# Mutating a nanobody against a heavy-metal-associated domain-containing protein

The target is a heavy-metal-associated domain-containing protein.

Target sequence: MTTLDIKFRYATQPSEAVLLALSGAREVYGIRRINFDREKQTVLVEYDATRLTGAVVANLLRRSGLDIVEELSLIPPPPTPAPAAPAA

Starting nanobody, numbered sequentially along the chain: QVQLVESGGGLVQSGDSLRLSCTASGRISDFLTVGWYRQAPGKRRELVADIFVIGHINYADSVKGRFTISRDNTKDTVYLQMNSLKPEDTAVYYCNAYDLFRDRDYWGKGTQVTVSS

Predicted starting complex, target first:
């Protein structure tokens, strides 16, 4: 078993029709979880990497009607080299 | 490789009905979507209707209420029932199936629908 996460930003809030298409696709294709953050307009998808790739997940979202504009990094950025950390 | 074969096109009069069929050489349940596009002379190919693998259906606004898409997975066939046809519906109608894993669209050769006034 191999589960990976991938995160995208989208331009247009998904309609109910888009959400229904994605919910059904989750059952068919081995999507484990789809989480929307509507304020940030991002979607996090947890998927079975033995069956799917990130590119396939992106195409699934697009073809279901979600207007994907970019893939987002899940790796936190390195700490800023500036000394002004808020905890100081 | 998948082959799609359309049938049912023809010449009809305004207000008539016509039913298109598309039979796939493979299982239509293997595609993310199956459906119909059309292209009129001098225009871009446009989506008419499609069905997602789990049964969700989309229609172009110009055909809502007049056209009905359906499928029979046991016959690997997709249908388009076209009612209240208008001259504006004149176009070549293409069957389409999208393979999600290969990121590939398959297309039929098209069937002409001509609606006279």
């Amino acid at each position: 078993m191999t589960t990976l996460d991938i995160k995208f930003r989208y331009a247009t809030q998904p309609s109910e029709a888009v959400l229904l298409a994605l919910s059904g696709a989750r059952e068919v294709y081995g999507i484990r979880r789809i989480n929307f953050d509507r304020e940030k307009q991002t979607v996090l998808v947890e998927y079975d990497a033995t069956r799917l790739t990130g590119a396939v997940v992106a195409n699934l979202l697009r073809r279901s009607g979600l207007d994907i504009v970019e893939e987002l990094s899940l790796i936190p950025p390195p700490p800023t080299p500036a000394p002004a950390a808020p905890a100081a | 490789q998948v082959q799609l074969v359309e049938s049912g096109g023809g010449l009809v009069q305004s207000g008539d009905s016509l039913r298109l069929s598309c039979t796939a050489s493979g299982r239509i349940s293997d595609f993310l979507t199956v459906g119909w596009y059309r292209q009129a002379p001098g225009k871009r190919r446009e989506l008419v209707a499609d069905i997602f693998v789990i049964g969700h259906i989309n229609y172009a606004d110009s055909v809502k209420g007049r056209f009905t898409i359906s499928r029979d997975n046991t016959k690997d066939t997709v249908y388009l029932q076209m009612n209240s046809l208008k001259p504006e519906d004149t176009a070549v109608y293409y069957c389409n199936a999208y393979d999600l894993f290969r990121d590939r669209d398959y297309w039929g050769k098209g069937t002409q629908v001509t609606v006279s006034s």

All structures and binding outcomes here are predictions from modeled interfaces, not measurements.

## 1. V53N

V53N, in the binder's CDR2, is predicted to reduce affinity sharply compared with the starting design. The valine rests against target V28 and Y29, while the asparagine finds no stable partner. Binder L32 and L100 also lose target Y29, and L100 loses target N59. In this background, the valine seems to help seat its neighbors.

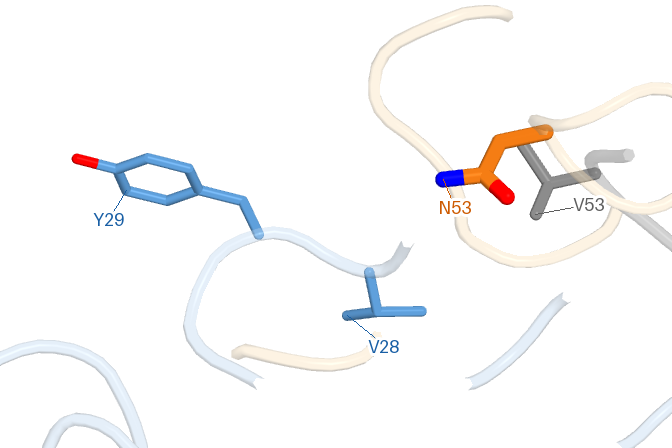
V53N beside target V28 and Y29, with the old side chain in gray, the new one in orange and target residues in blue. These views use one predicted model apiece and draw its polar contacts as dashes; a bond that most other predictions lack is treated as absent in the text.

## 2. Y98R+F101A

The CDR3 mutant Y98R+F101A is predicted to engage the target far less strongly than the starting design. Binder Y98 originally lies against target R63, and F101 covers target Y29, L52 and V56. The mutant has no reliable bound position. Plausibly, arginine repels R63 and alanine leaves the hydrophobic patch uncovered.

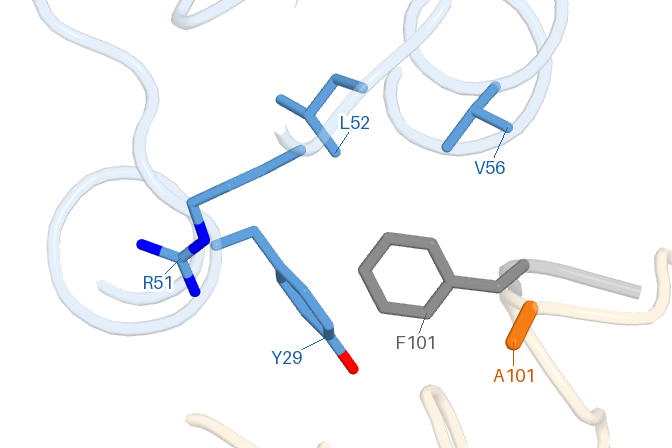
F101A, superimposed on the earlier design's pose, with target Y29, R51, L52 and V56.

## 3. Y98H+F101L

With Y98H+F101L, the modeled hold on the target is much looser. These are milder replacements for the rings facing target R63 and the Y29 patch, yet the binder again cannot be placed with confidence. One or both positions may need a larger aromatic surface.

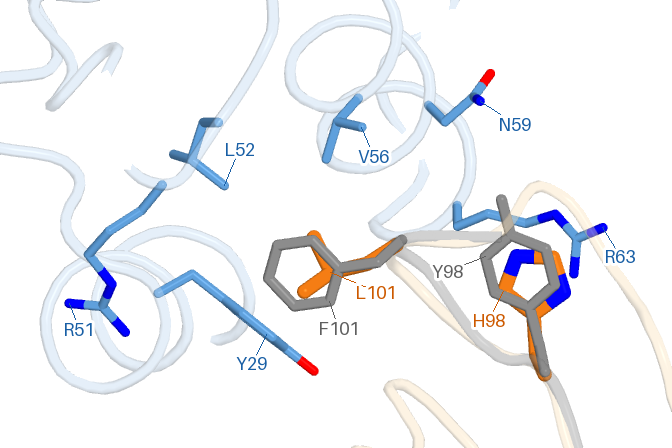
Y98H+F101L, overlaid on the earlier pose, near target Y29, L52, V56 and R63.

## 4. I54F

I54F, in CDR2, is predicted to enhance affinity. Isoleucine touches target G24 and V28, and phenylalanine extends that footprint to A21 and A25, although binder F52 loses target A21 and V53 loses target V28. Glycine and alanine leave a flat helix face, which probably suits a ring. I54F is carried forward.

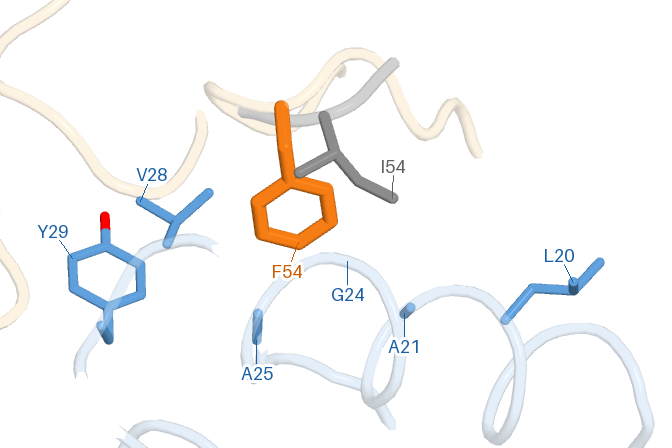
I54F with target A21, G24, A25 and V28.

## 5. L32S

The CDR1 mutant L32S is expected to bind far less strongly than the best design so far. Leucine spans target Y29, L60 and R63, whereas the serine mutant has no dependable binding mode. A small polar side chain likely cannot fill that space.

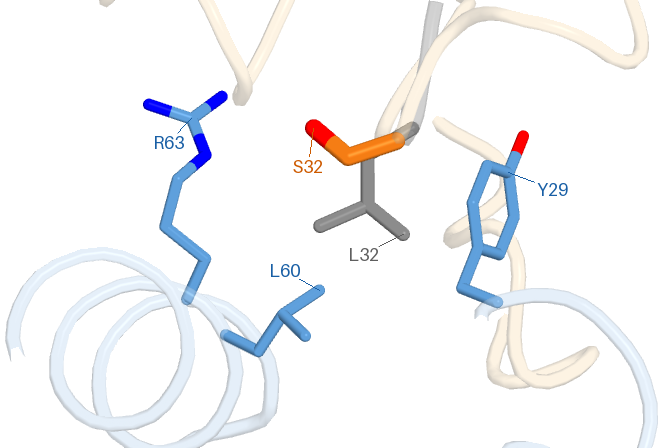
L32S with target Y29, L60 and R63.

## 6. F54R+Y98L+F101M

F54R+Y98L+F101M greatly loosens the predicted hold. It removes the binder's rings from the target helix around G24, from target R63 and from the patch of target Y29, L52 and V56. Lost aromatic packing is a reasonable explanation, but the complex is too uncertain to show which mutation matters.

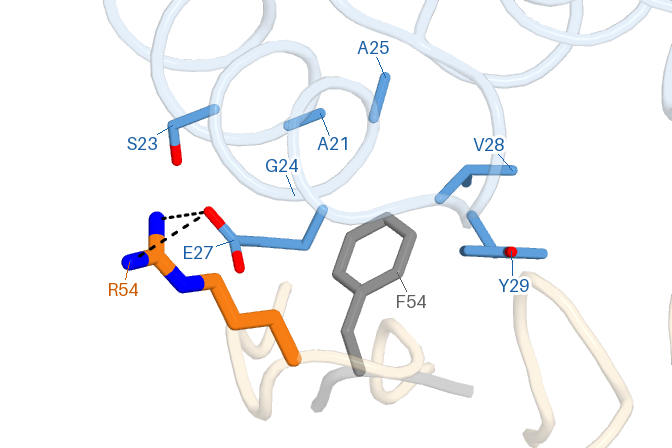
F54R near target A21, G24, A25, E27 and V28.

## 7. N96Q+Y98F+L100N

N96Q+Y98F+L100N, all in CDR3, causes a large drop in predicted affinity. Beforehand, binder N96 only grazes target R63, Y98 leans on it, and L100 sits among target Y29, V56, N59 and L60. No convincing complex emerges afterward. I suspect the polar asparagine in leucine's mostly hydrophobic site, though it is not tested alone.

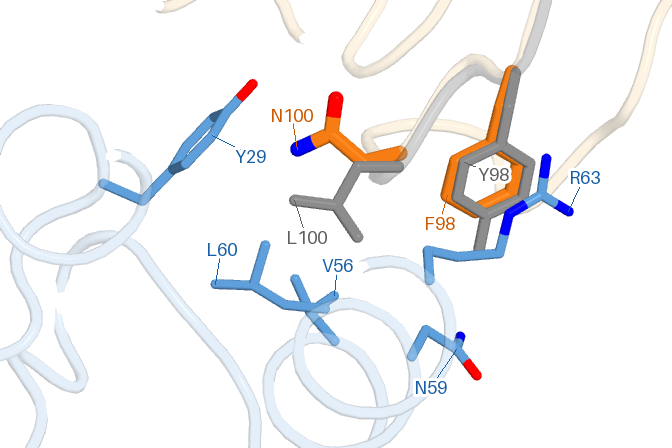
Y98F+L100N, placed on the earlier pose, with target Y29, V56, N59, L60 and R63.

## 8. H56R+L100I+D103E

H56R+L100I+D103E is modeled as binding far more weakly than the best design so far. In that design, H56 in CDR2 touches target A17 and A21, and D103 in CDR3 hydrogen-bonds to target N59. Longer side chains there, or isoleucine's different branching at binder position 100, could spoil the fit. The mutant's placement is too unreliable to tell.

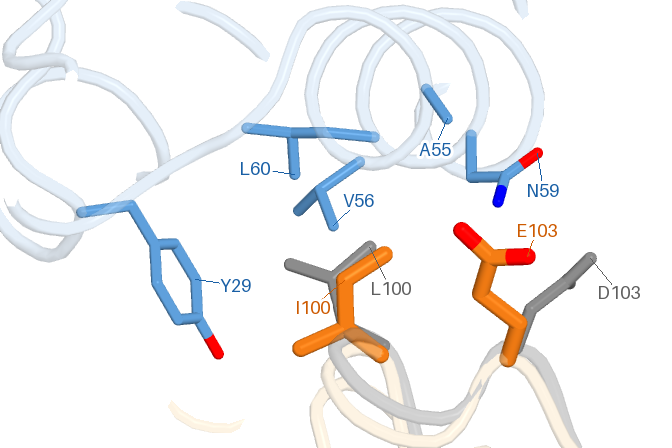
L100I+D103E, overlaid on the earlier pose, with target Y29, V56, N59 and L60.

## 9. Y98W

With Y98W, the computed hold is much looser. Tyrosine's contact with target R63 gives way to a complex with no well-defined arrangement. Tryptophan generally pairs well with arginine, so its bulk or shape may be the problem. Being aromatic is apparently not enough here.

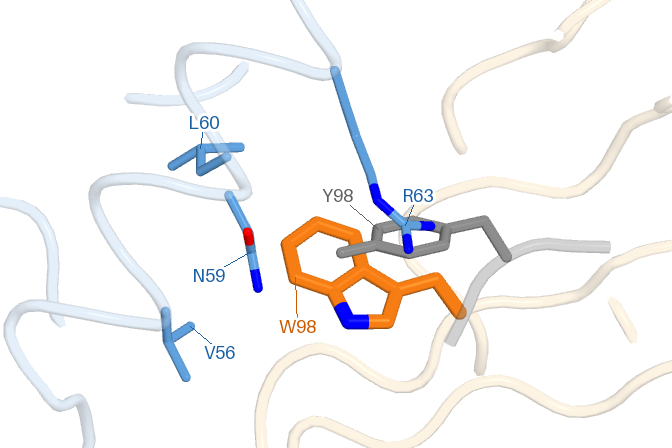
Y98W with target V56, N59, L60 and R63.

## 10. F54I+H56I+D103R

F54I+H56I+D103R is predicted to reduce affinity severely. It undoes the favorable I54F, replaces the histidine on target A17 and A21, and removes the aspartate that bonds to target N59. With no trustworthy new contacts to inspect, the lost ring is a likely contributor, but the other mutations may also cost something.

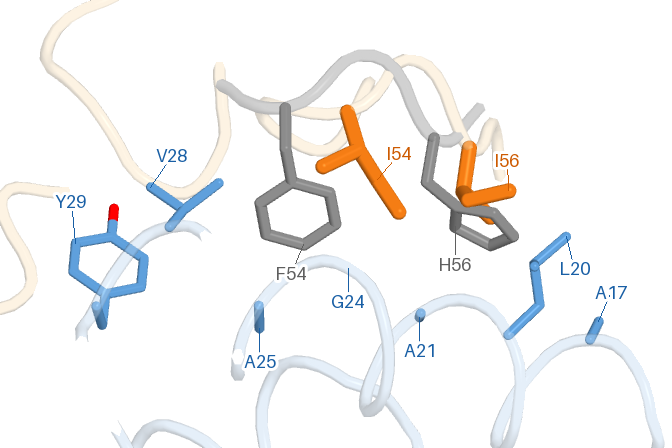
F54I+H56I with target A17, A21, G24, A25 and V28.

## 11. F54Y+H56V

F54Y+H56V is predicted to engage the target more strongly than the best design so far. Binder Y54 keeps a ring on the helix, trades target A25 for Y29 and hydrogen-bonds to the backbone of target A21. Binder V56 meets target L20 and A21, where histidine met A17 and A21. Meanwhile, binder F52 regains target A21 and leaves R63.

Either the hydrogen bond or valine's nonpolar contact could explain the gain. Both mutations are carried forward.

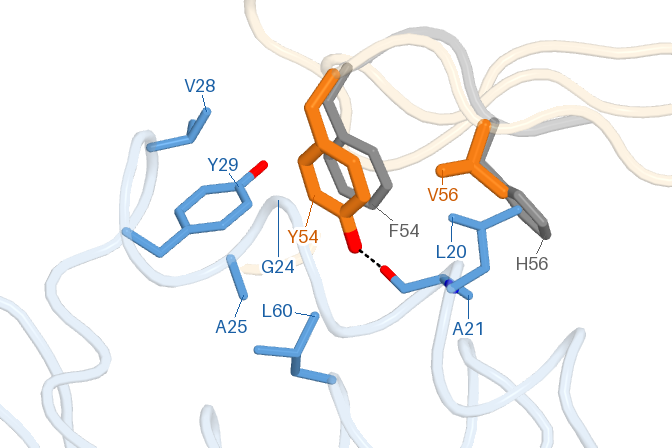
F54Y+H56V with target L20, A21, G24, V28 and Y29.

## 12. Y54L

Y54L makes the predicted hold far looser. Leucine touches target G24, E27 and V28 but gives up Y29 and A21, including the backbone hydrogen bond. Binder V53 also loses target Y29, and binder V56 loses target A21. New contacts from binder F52 to target R63 and from D103 to target N59 do not compensate. This helix face again appears to prefer a ring to a branched aliphatic side chain.

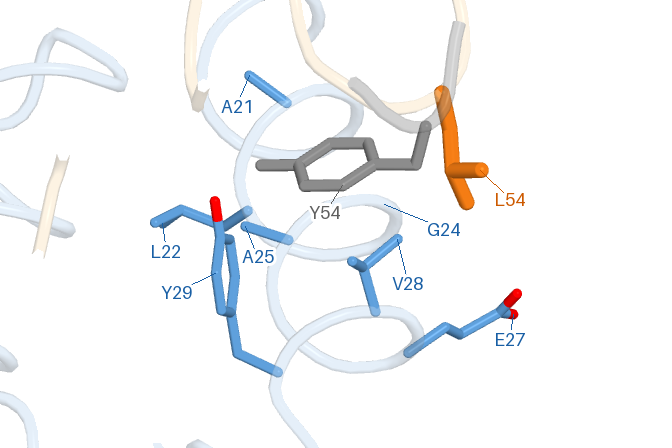
Y54L with target A21, G24, E27, V28 and Y29.

## 13. F31I+L32F+Y98E

F31I+L32F+Y98E lowers modeled affinity by a wide margin. Before the change, F31 in CDR1 only brushes target Y29, while binder L32 and Y98 both contact target R63. Glutamate could in principle pair with that arginine, but no credible bound structure emerges, so the contacts do not identify a cause.

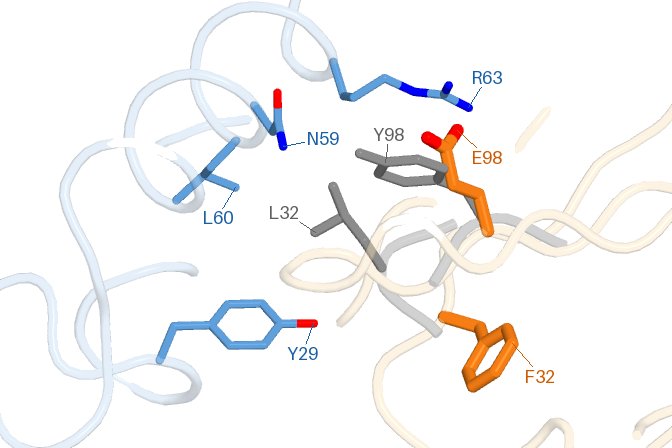
L32F+Y98E, superimposed on the earlier pose, with target Y29, N59, L60 and R63.

## 14. L32F+V53N+Y54F

L32F+V53N+Y54F is expected to bind more strongly than the best design so far. Binder F32 keeps leucine's contacts with target Y29, L60 and R63 and adds A25. Binder N53 retains valine's contact with target Y29 and also hydrogen-bonds to it. F54 gives up the backbone hydrogen bond but recovers target A25, and binder V56 loses target A21.

V53N alone is very unfavorable in mutant 1, so context matters. Perhaps the rings now at binder positions 32 and 54 hold target Y29 where asparagine can reach it. No single mutation can take the credit, and all three are carried forward.

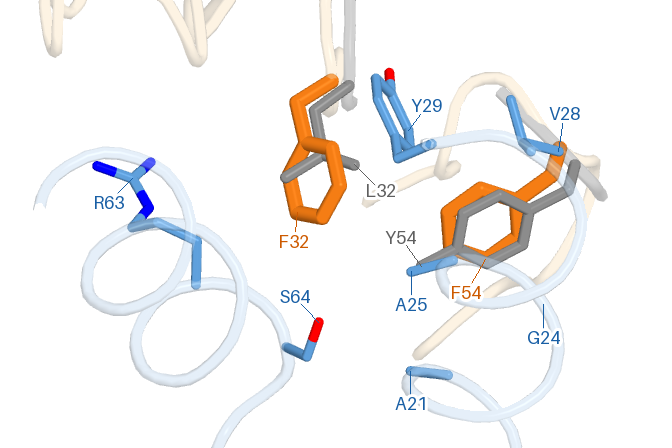
L32F+Y54F with target A21, G24, A25, V28, Y29 and R63.

## 15. F32W

With F32W, the modeled hold becomes much looser. Tryptophan still touches target A25, Y29 and L60, but swaps packing against R63 for a hydrogen bond to its backbone. Binder F54 loses target Y29, suggesting that the larger ring disturbs the surrounding fit.

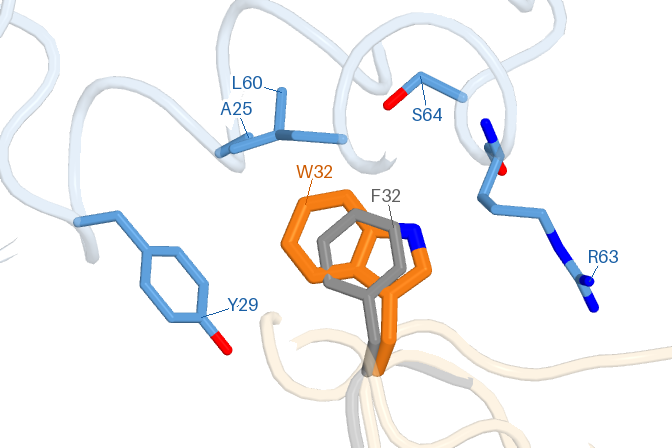
F32W with target A25, Y29, L60, R63 and S64.

## 16. F32Y

F32Y is predicted to leave affinity about the same. Tyrosine preserves phenylalanine's contacts and adds a hydrogen bond to target S64, which may only repay the cost of taking the hydroxyl out of water. The best design so far keeps F32.

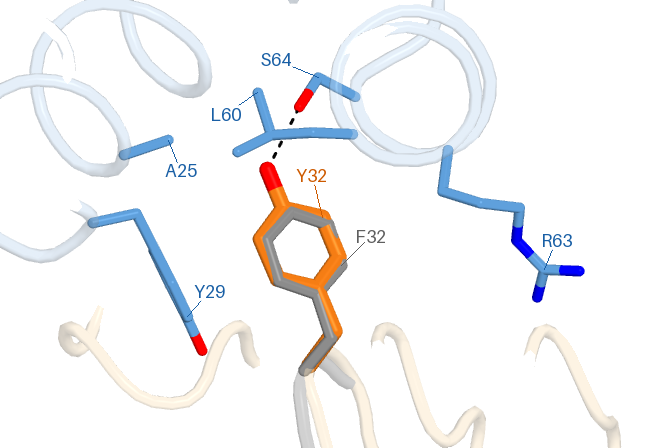
F32Y with target A25, Y29, L60, R63 and S64.

## 17. F52Y+N53I+Y98F

F52Y+N53I+Y98F is computed to engage the target less strongly than the best design so far. In CDR2, Y52 keeps target A21 and S64 and adds a hydrogen bond to the backbone of target R63, while I53 touches target Y29 without asparagine's hydrogen bond. Binder F98 stays against target R63. Elsewhere, binder D103 gains a hydrogen bond to target N59, and F54 loses target Y29. The losses around Y29 may outweigh the new bonds.

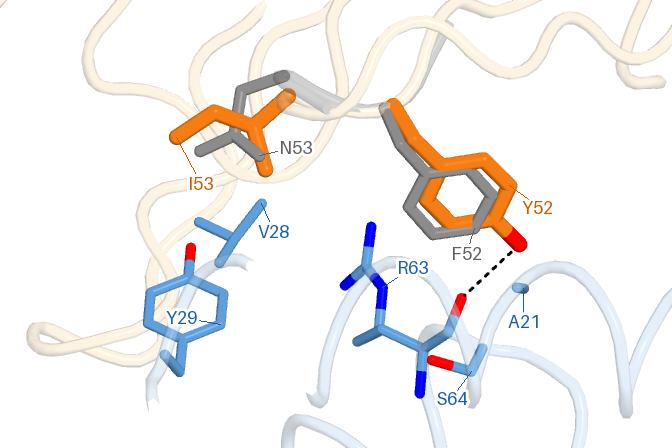
F52Y+N53I with target A21, V28, Y29, R63 and S64.

## 18. F32Y+L100H

F32Y+L100H loosens the predicted hold drastically. Binder H100 keeps target L60 and makes a backbone hydrogen bond to N59, but loses leucine's packing against target Y29, V56 and N59. Binder Y32 bonds to target S64 and shifts from A25 and Y29 to V28. Although binder T33 gains a hydrogen bond to target R63, target Y29 loses its bond with N53 and its contact with F54.

Since F32Y alone is neutral, L100H is the likely cause, by itself or together with the tyrosine.

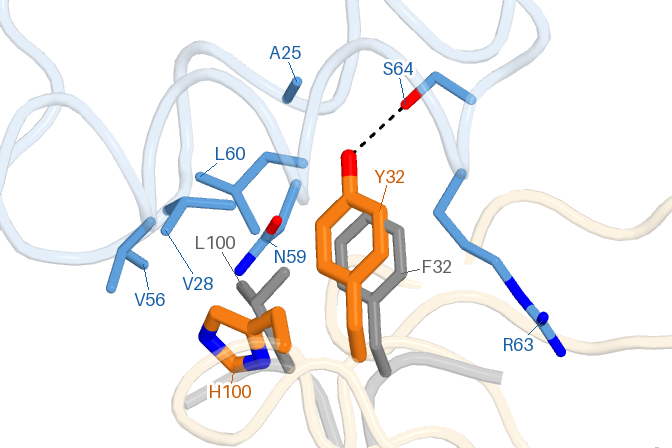
F32Y+L100H with target V28, V56, N59, L60, R63 and S64.

## The final design and what the target wants

The best design overall is mutant 14, which differs from the start by L32F+V53N+I54F+H56V and is predicted to bind far more strongly, with a confidently modeled interface.

Final sequence: QVQLVESGGGLVQSGDSLRLSCTASGRISDFFTVGWYRQAPGKRRELVADIFNFGVINYADSVKGRFTISRDNTKDTVYLQMNSLKPEDTAVYYCNAYDLFRDRDYWGKGTQVTVSS

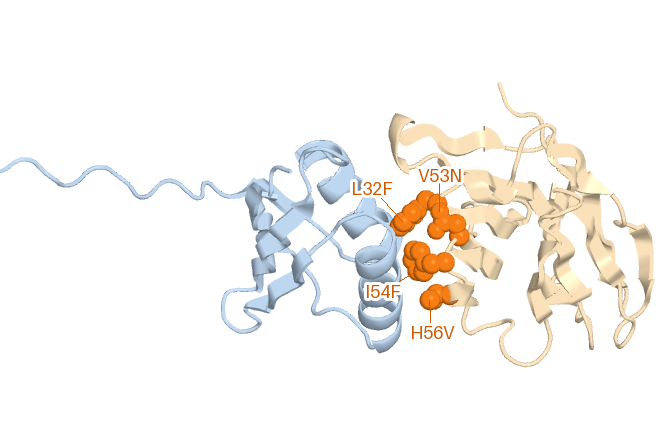
The final complex, with the target in pale blue, the binder in pale orange and side chains that differ from the start as orange spheres.

The predictions favor a binder that covers the target's helices with nonpolar side chains and surrounds Y29 in the target's loop. Binder position 54 does best with phenylalanine or tyrosine over target A21, G24 and V28. Binder position 32, between target Y29, L60 and R63, accepts those two rings about equally. Asparagine at binder position 53 bonds to target Y29 in the final setting but is unfavorable in the starting one. Binder V56 adds a contact with target L20, though its own effect is not isolated.

The models also favor keeping binder L100 and F101 on the patch around target Y29 and V56, and Y98 against target R63. Every mutant that alters them fares worse, but only position 98 is changed alone. Binder F52 on target A21 and S64, D103 on target N59, and the salt bridge from D105 to target R63 complete the interface.

The clearest things to avoid in the binder, by these predictions, are serine at 32, tryptophan at 32 or 98, and branched aliphatic residues at 54. Polar residues at 100 also look unfavorable, and an extra hydrogen bond should not be expected to make up for lost packing around target Y29.